Q: A phenylalanine flanked by two leucines sits in a loop of the target, a DUF3846 domain-containing protein from Brevibacillus. How does a nanobody meet this site?

The target sequence is MIVVVKEPNKAAEIREIEGGLSPLQQIVDGRIEVVELINGFDLVCNEEFLFLDLEPNIVVNGELFFGTVFITKADDTGNFVSLSDSEVRLATMILNRMAVQLV

The starting nanobody is QVQLVESGGGLVRTGGSLRLSCAASGSVSRMDLIKWYRQAPGLQREWIATISSDDTIYYASSVEGRFTGSRENEETVYLYLNNLEPEDTAVYYCEVFVLETQAVYWGQGTQVTVSS

This is the structural model for those sequences.
């Protein structure tokens, strides 16, 4: 499936990944947490990001998230699905806009 | 410009206590999220505590019950180190997120040395 990944200190990028839990956990380097965004997007992050030595990455609704994250969508059954071309463009713009500044 | 300064480190005997502080120099509306780390020579950096934006405090299992975090004000937080052991010897750092600037800052660290 097609998702948009944002690594700390890097621009968001398109990534094609295999389905299933293990590929998702490898992206975020741990157990996943899902945060609902606008436009029907889901943000996937490491559920323990406050408790690990992970790099700061993005700010969403005033909250700092640490470590690699990605944007995806779920279908009506709750399964993650590929982003369309227009959704990839929007998700890329959103992630890059949310990047935290390191000083 | 904003800079973070850790202080309060020093030499203490086993079983002793110290109070570390992490303070912003310059104009800061609020330190919104603070993570404390420590690093001993030759070891990987270790996360030890987080003061989240709502002031909920989380601790690593290695320090829980011995270390206590607190917020003094918007620009200063403390980490109380109690019942110190030689393995607590390290440089202690704070990493601070400031929502107003949407930026993360680090301090230079403060040395804690625990003697037998």
């Amino acid at each position: 499936m097609i998702v948009v990944v944002k690594e700390p200190n890097k621009a968001a990028e398109i990534r094609e990944i295999e389905g299933g839990l293990s590929p998702l956990q490898q992206i975020v380097d741990g157990r996943i947490e899902v945060v609902e965004l606008i436009n029907g997007f889901d943000l996937v992050c490491n559920e323990e990001f406050l408790f690990l030595d992970l790099e700061p990455n993005i700010v969403v609704n005033g909250e700092l998230f640490f470590g690699t994250v990605f944007i995806t969508k779920a279908d009506d059954t709750g399964n993650f699905v590929s982003l369309s071309d227009s959704e990839v463009r929007l998700a890329t713009m959103i992630l890059n806009r949310m990047a935290v500044q390191l000083v | 410009q904003v800079q973070l300064v850790e202080s309060g480190g020093g030499l203490v005997r086993t079983g002793g206590s110290l109070r570390l502080s992490c303070a912003a120099s310059g104009s800061v509306s609020r330190m919104d999220l603070i993570k404390w780390y420590r690093q001993a020579p030759g070891l990987q950096r270790e996360w030890i505590a987080t003061i989240s934006s709502d002031d909920t405090i989380y601790y690593a299992s290695s320090v829980e019950g011995r270390f206590t975090g607190s917020r003094e004000n918007e620009e200063t937080v403390y980490l109380y180190l109690n019942n110190l052991e030689p393995e607590d010897t390290a440089v202690y750092y704070c990493e601070v997120f400031v929502l107003e600037t949407q930026a993360v800052y680090w301090g230079q660290g403060t040395q804690v040395t625990v003697s037998s």

A: Every structure and binding effect described here is a computational prediction, not a measurement. Numbering runs sequentially along each chain, with no antibody scheme.

That phenylalanine, target Phe51, lies against binder Trp47 and Tyr58, while binder Lys35 and Thr50 hydrogen bond to the surrounding loop backbone. Binder Leu33 and Phe97 meet hydrophobic strand residues, and CDR3 pairs with the backbone of the target's C-terminal tail. Each variant is compared with the parent sequence, the best design up to that point.

Q: How does the binder fare with p.Tyr58Ile/p.Gln102Glu/p.Tyr105Thr?

A: It is far inferior by the score. In the parent, CDR2 Tyr58 touches target Phe51, while CDR3 Gln102 and Tyr105 meet target Gln101 and Val103. The variant has no reliable pose, and the three effects cannot be separated.

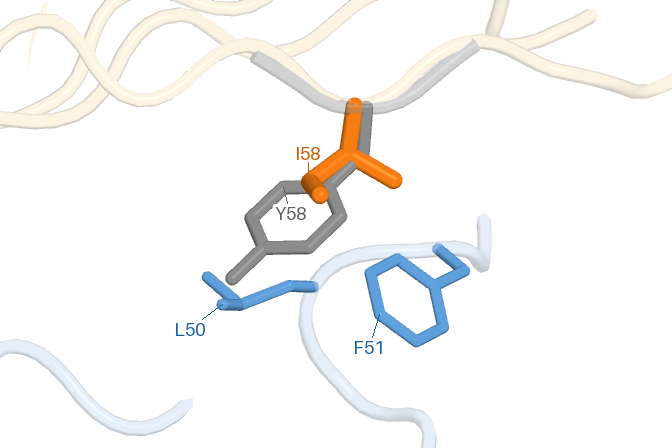
Substitution p.Tyr58Ile, overlaid on the parent's pose near target Leu50 and Phe51, with the old side chain gray, the new one orange and target residues blue. Throughout, dashed lines are the polar contacts of just the one model drawn; some don't hold up in repeat predictions, and the text doesn't count them.

Q: What about p.Phe97Trp, in CDR3?

A: This is predicted to impair binding severely. Phe97 nestles against target Val59, Leu64 and Val100, and with tryptophan no dependable complex emerges. The larger ring may not fit among them.

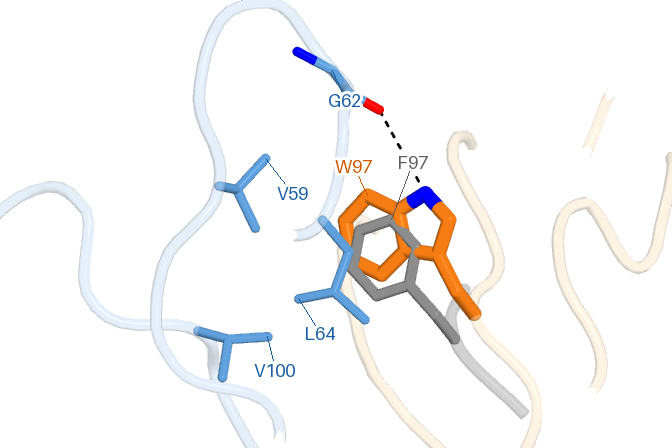
Substitution p.Phe97Trp with target Val59, Gly62, Leu64 and Val100.

Q: And p.Thr101Leu, in the same loop?

A: It is computed to be favorable and becomes the parent sequence. Binder Thr101 only grazes target Gln101, and leucine makes no lasting contact. Binder Thr50 gains packing against target Leu50, but the contacts do not readily explain the improvement.

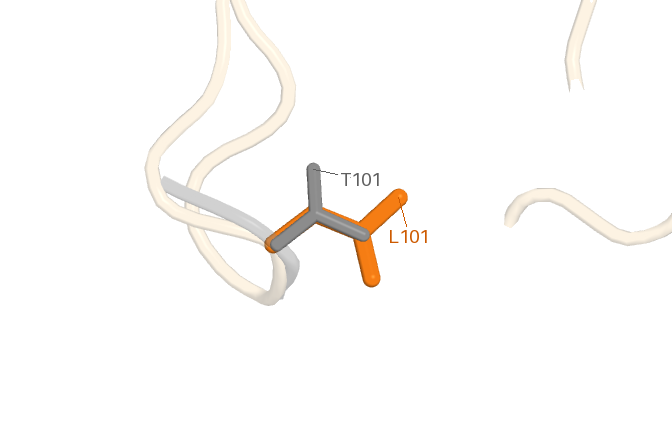
Substitution p.Thr101Leu, with no target residue near enough to draw.

Q: What does p.Thr50Trp do in CDR2?

A: By the score, it is much inferior. Tryptophan packs against target Leu50 and Phe51 but gives up threonine's hydrogen bond to the Leu50 backbone. Binder Lys35 trades a backbone bond with target Phe49 for one with Leu50, binder Trp47 gains one with Phe51, and binder Glu95 reaches Pro56. Meanwhile, binder Leu33 leaves target Phe66 and binder Tyr37 leaves Asp53. The bulky ring probably shifts the whole interface.

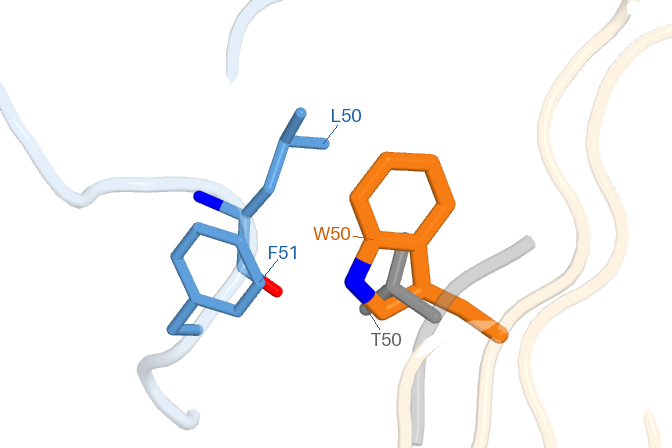
Substitution p.Thr50Trp beside target Leu50 and Phe51.

Q: How does p.Leu33Ile, in CDR1, turn out?

A: It is computed to be highly unfavorable. Leu33 rests on target Phe66, and its isomer yields no credible pose. Since both are hydrophobic, side-chain shape seems to matter here.

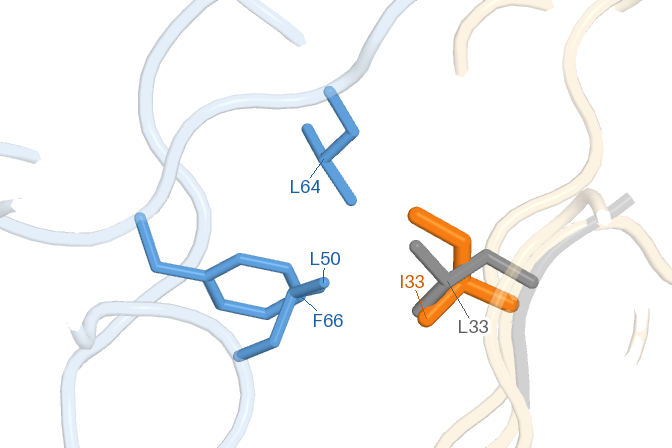
Substitution p.Leu33Ile with target Leu50, Leu64 and Phe66.

Q: And p.Leu33Ile/p.Thr50Val/p.Tyr58Phe together?

A: The combination is predicted to impair binding greatly. Contacts with target Phe66, Leu50 and Phe51 give way to an uncertain pose. Valine lacks threonine's hydrogen-bonding hydroxyl, but p.Leu33Ile alone could account for the result.

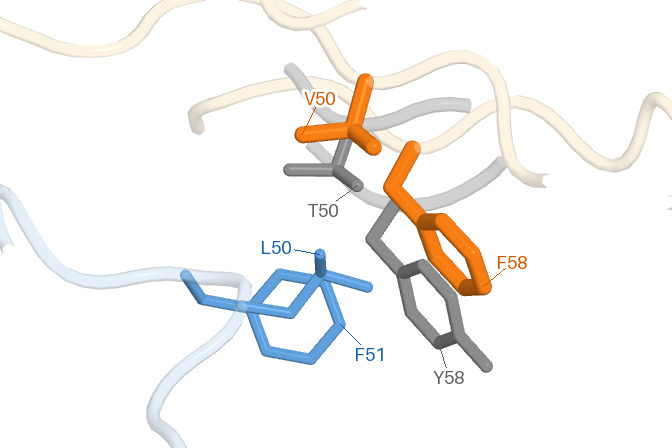
Substitutions p.Tyr58Phe and p.Thr50Val near target Leu50 and Phe51.

Q: What about p.Tyr58Phe alone?

A: It is about level by the score, so the parent stays. Both rings lie against target Phe51, suggesting that the hydroxyl adds little.

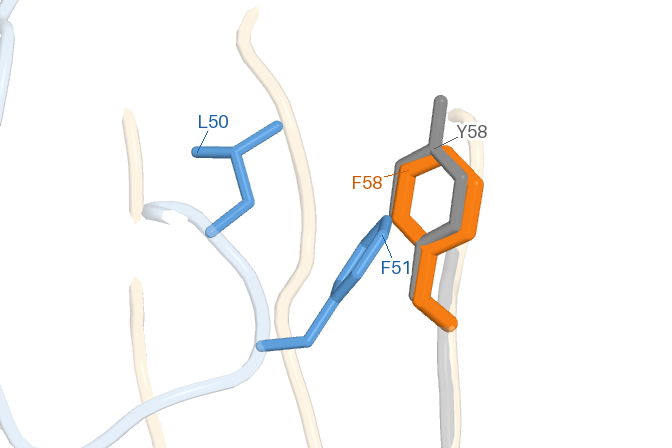
Substitution p.Tyr58Phe beside target Leu50 and Phe51.

Q: And p.Tyr58Lys?

A: Lysine is predicted to improve binding and is carried forward. It still touches target Phe51, presumably through its hydrocarbon stem. Binder Leu33 now reaches target Leu50, binder Lys35 bonds to that residue's backbone, and binder Thr50 moves its packing from Leu50 to Phe51. A flexible chain may let this loop settle better than either ring does.

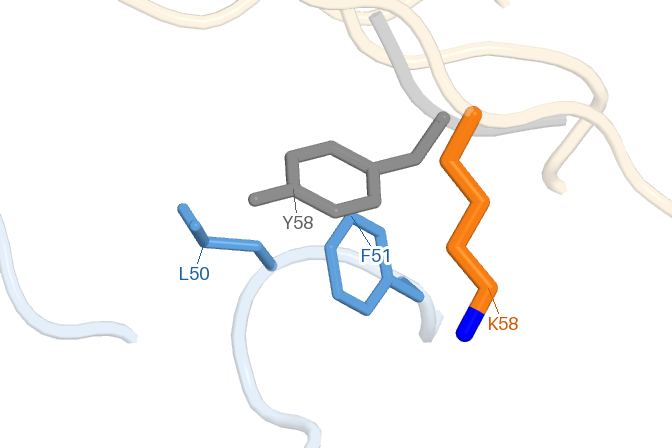
Substitution p.Tyr58Lys beside target Leu50 and Phe51.

Q: What follows from p.Leu99Tyr, in CDR3?

A: The variant is inferior by the score. Leucine and tyrosine both lie against target Gly62, so the larger ring finds no new partner. The contacts leave the decline unexplained.

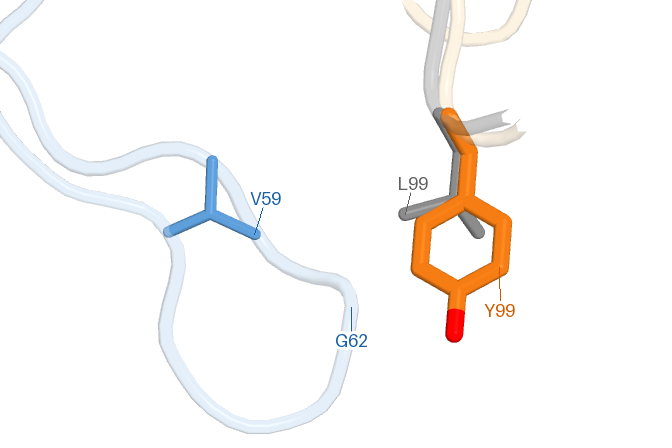
Substitution p.Leu99Tyr near target Val59 and Gly62.

Q: How about p.Leu99Val/p.Ala103Gly/p.Tyr105Asp?

A: This set is computed to be strongly unfavorable. The original CDR3 residues touch target Gly62, Gln101 and Val103, respectively, whereas the variant cannot be placed with confidence. All three replacements offer less nonpolar surface, which may contribute, though none is isolated.

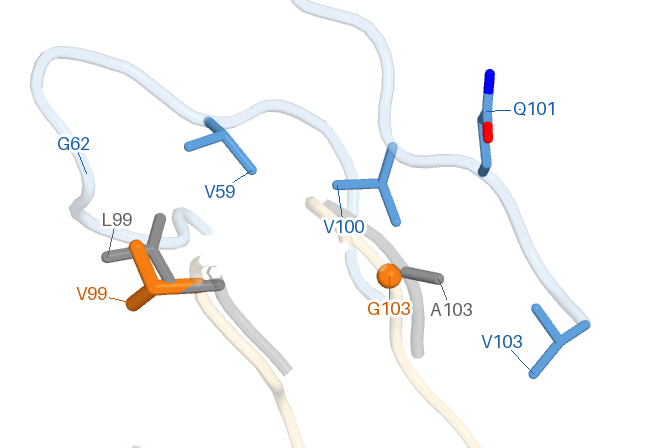
Substitutions p.Ala103Gly and p.Leu99Val near target Gly62, Gln101 and Val103.

Q: What happens with p.Leu33Pro/p.Glu95Val/p.Val104Ile?

A: They are predicted to impair binding sharply, leaving no trustworthy pose. In the parent, Leu33 contacts target Leu50, Leu64 and Phe66, and CDR3 Glu95 brushes Pro56 and Phe66. Binder Val104 packs against target Pro56 and Leu102 and pairs with the tail's backbone. Losing Leu33 is a plausible cause, but the others may contribute.

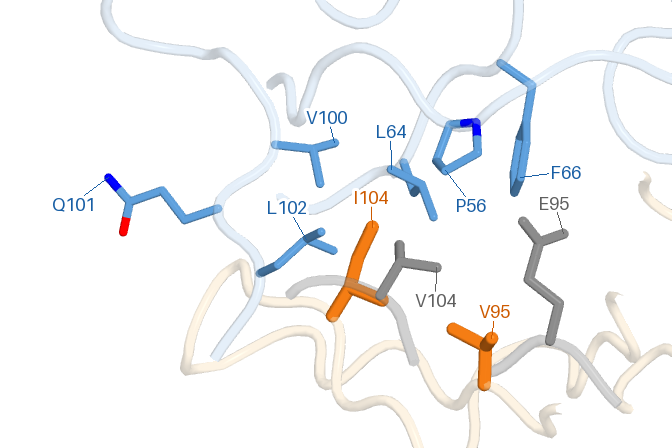
Substitutions p.Val104Ile and p.Glu95Val near target Pro56, Phe66 and Leu102.

Q: And p.Ser52Lys/p.Val98Ile/p.Gln102Asn?

A: This variant is superior by the score, and all three substitutions enter the parent. In CDR2, Ser52 hardly reaches target Leu50, while the longer lysine packs against it. Neither residue at binder position 98 holds a steady contact, and Asn102 keeps the backbone bond to target Gln101. Binder Val104 also gains target Val100. The added packing may help, but no single substitution can take the credit.

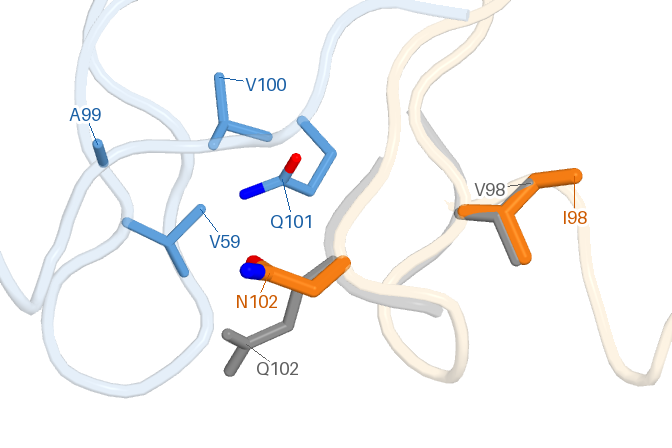
Substitutions p.Gln102Asn and p.Val98Ile near target Val59, Ala99, Val100 and Gln101.

Q: What does p.Tyr105Met do?

A: Predicted binding is essentially unchanged, and tyrosine stays. Methionine also covers target Val103, while binder Val104 exchanges target Leu102 for Leu64. An aromatic ring appears unnecessary here.

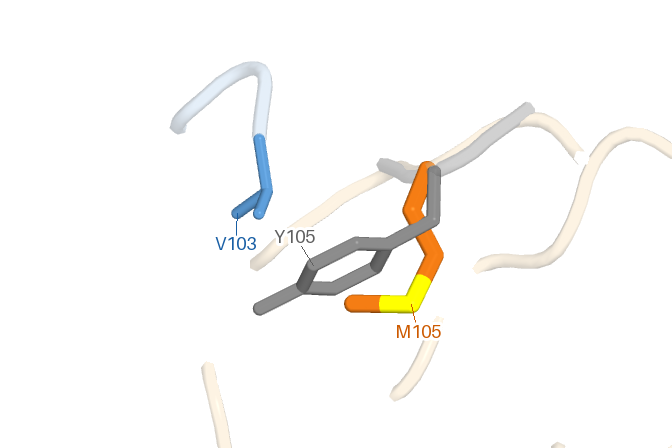
Substitution p.Tyr105Met beside target Val103.

Q: How does p.Lys52Val/p.Asn102Pro/p.Tyr105Trp compare?

A: It is far inferior by the score. The parent residues engage target Leu50, Gln101 and Val103, but the variant's placement is unresolved. Proline has no backbone amide hydrogen and could disturb pairing with the tail, although its effect is not isolated.

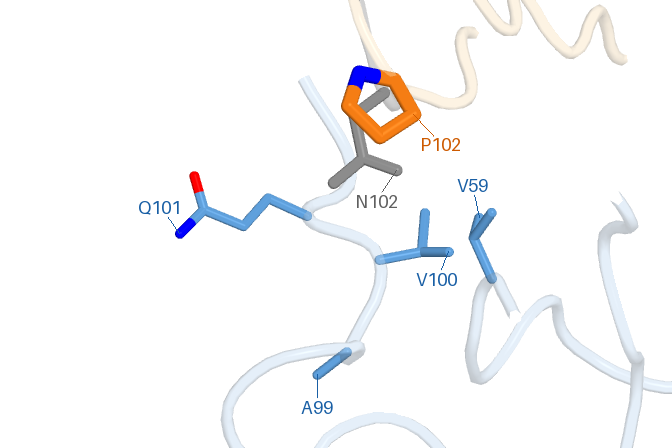
Substitution p.Asn102Pro near target Ala99, Val100 and Gln101.

Q: What about p.Leu33Phe/p.Asn102Tyr/p.Ala103Phe?

A: The result is computed to be very unfavorable, with no convincing pose. One ring replaces the leucine against target Leu50, Leu64 and Phe66, and two replace smaller residues at target Gln101. Crowding is possible at either place.

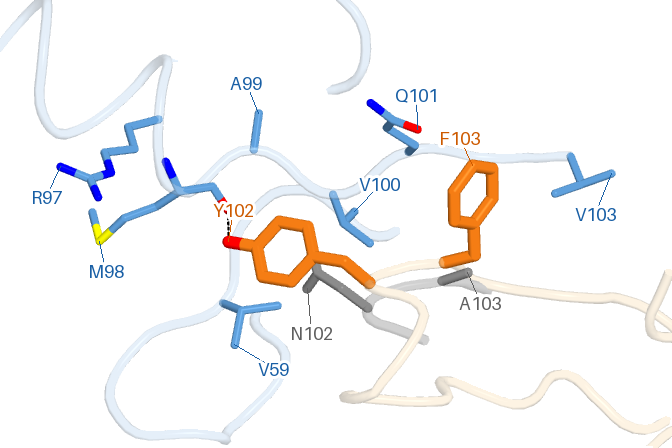
Substitutions p.Asn102Tyr and p.Ala103Phe near target Val100, Gln101 and Val103.

Q: And p.Phe97Ile?

A: Isoleucine is predicted to impair binding heavily. No reliable arrangement replaces the packing on target Val59, Leu64 and Val100. With both a smaller and a larger hydrophobic residue faring badly, the patch seems to suit phenylalanine's size and shape.

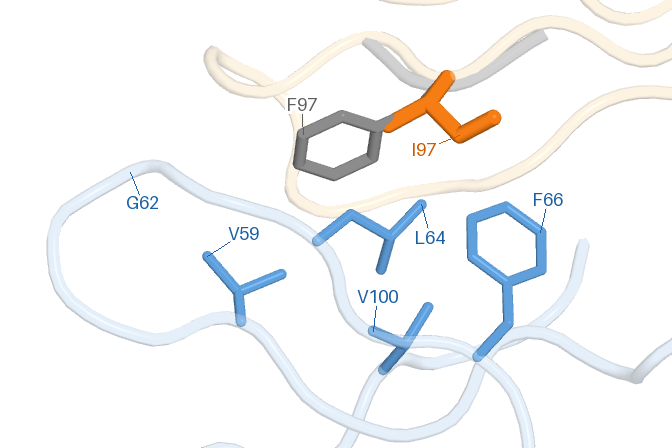
Substitution p.Phe97Ile with target Val59, Leu64, Phe66 and Val100.

Q: What does p.Leu33Phe do by itself?

A: By the score, it is greatly inferior. Leucine's contacts with target Leu50, Leu64 and Phe66 give way to an uncertain pose. As with isoleucine, hydrophobicity alone seems insufficient, and this substitution could explain the earlier result with three rings.

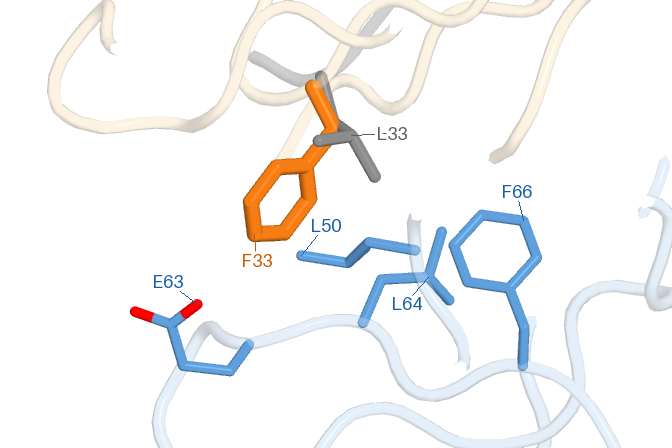
Substitution p.Leu33Phe with target Leu50, Leu64 and Phe66.

Q: How about p.Leu33Val/p.Thr56Glu/p.Ile98Val?

A: These are computed to be markedly unfavorable, and no dependable complex forms. Neither CDR2 Thr56 nor CDR3 Ile98 has a steady target contact in the parent. Suspicion therefore falls on shortening Leu33, though that remains an inference.

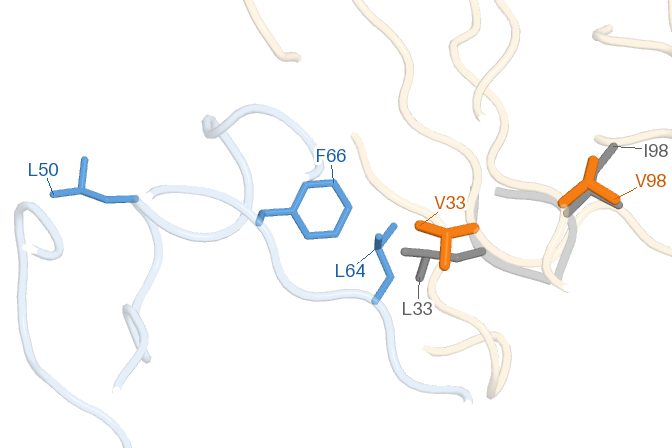
Substitutions p.Leu33Val and p.Ile98Val with target Leu50, Leu64 and Phe66.

Q: And p.Ala103Tyr?

A: It is predicted to impair binding. Alanine touches only target Gln101, whereas tyrosine also reaches Leu102 and Val103, but binder Val104 loses target Val100. The ring may gain its contacts at the cost of its neighbor's fit.

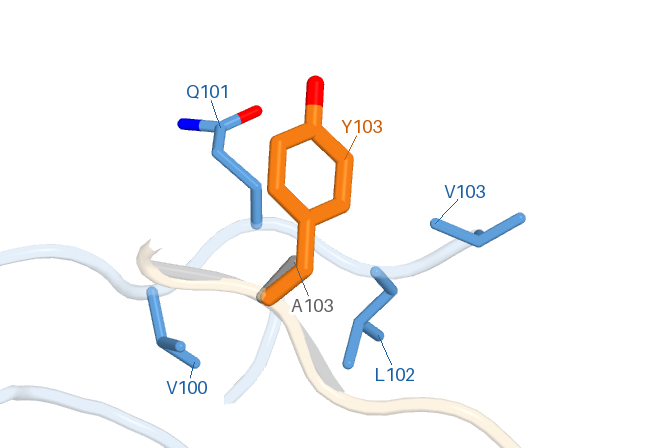
Substitution p.Ala103Tyr along target Val100, Gln101, Leu102 and Val103.

Q: Which design is best overall?

A: The one carrying p.Ser52Lys/p.Tyr58Lys/p.Val98Ile/p.Thr101Leu/p.Gln102Asn is far superior to the start by the score, and its interface is predicted with confidence.

Its sequence is QVQLVESGGGLVRTGGSLRLSCAASGSVSRMDLIKWYRQAPGLQREWIATIKSDDTIKYASSVEGRFTGSRENEETVYLYLNNLEPEDTAVYYCEVFILELNAVYWGQGTQVTVSS

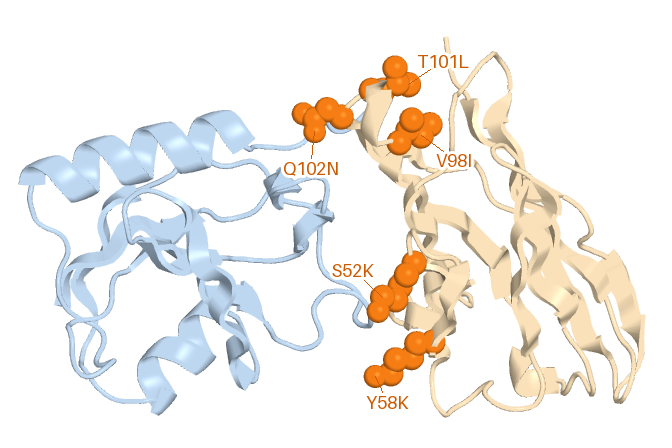
The final complex, with the target pale blue, the binder pale orange and side chains that differ from the start as orange spheres.

Q: What does this target want from a binder?

A: The predictions favor a closely fitted hydrophobic core: binder Leu33 against target Leu50, Leu64 and Phe66, and binder Phe97 against target Val59, Leu64 and Val100.

At the target's Leu50 and Phe51, they favor small, polar Thr50 and flexible Lys58 on the binder, with Lys52 supported only as part of a group. Binder Lys35 bonds to that loop's backbone, Trp47 packs against it, and Tyr37 and a salt bridge from Arg45 engage target Asp53, though these four are never varied.

In CDR3, the favored design keeps Asn102 and Val104 paired with the tail's backbone, a small Ala103 between them, and Leu99 against target Gly62. Leucine is preferred to threonine at binder position 101, and tyrosine or methionine serves at 105. The predictions argue against reshaping binder positions 33 and 97, even conservatively, and against large rings at 50, 99 and 103.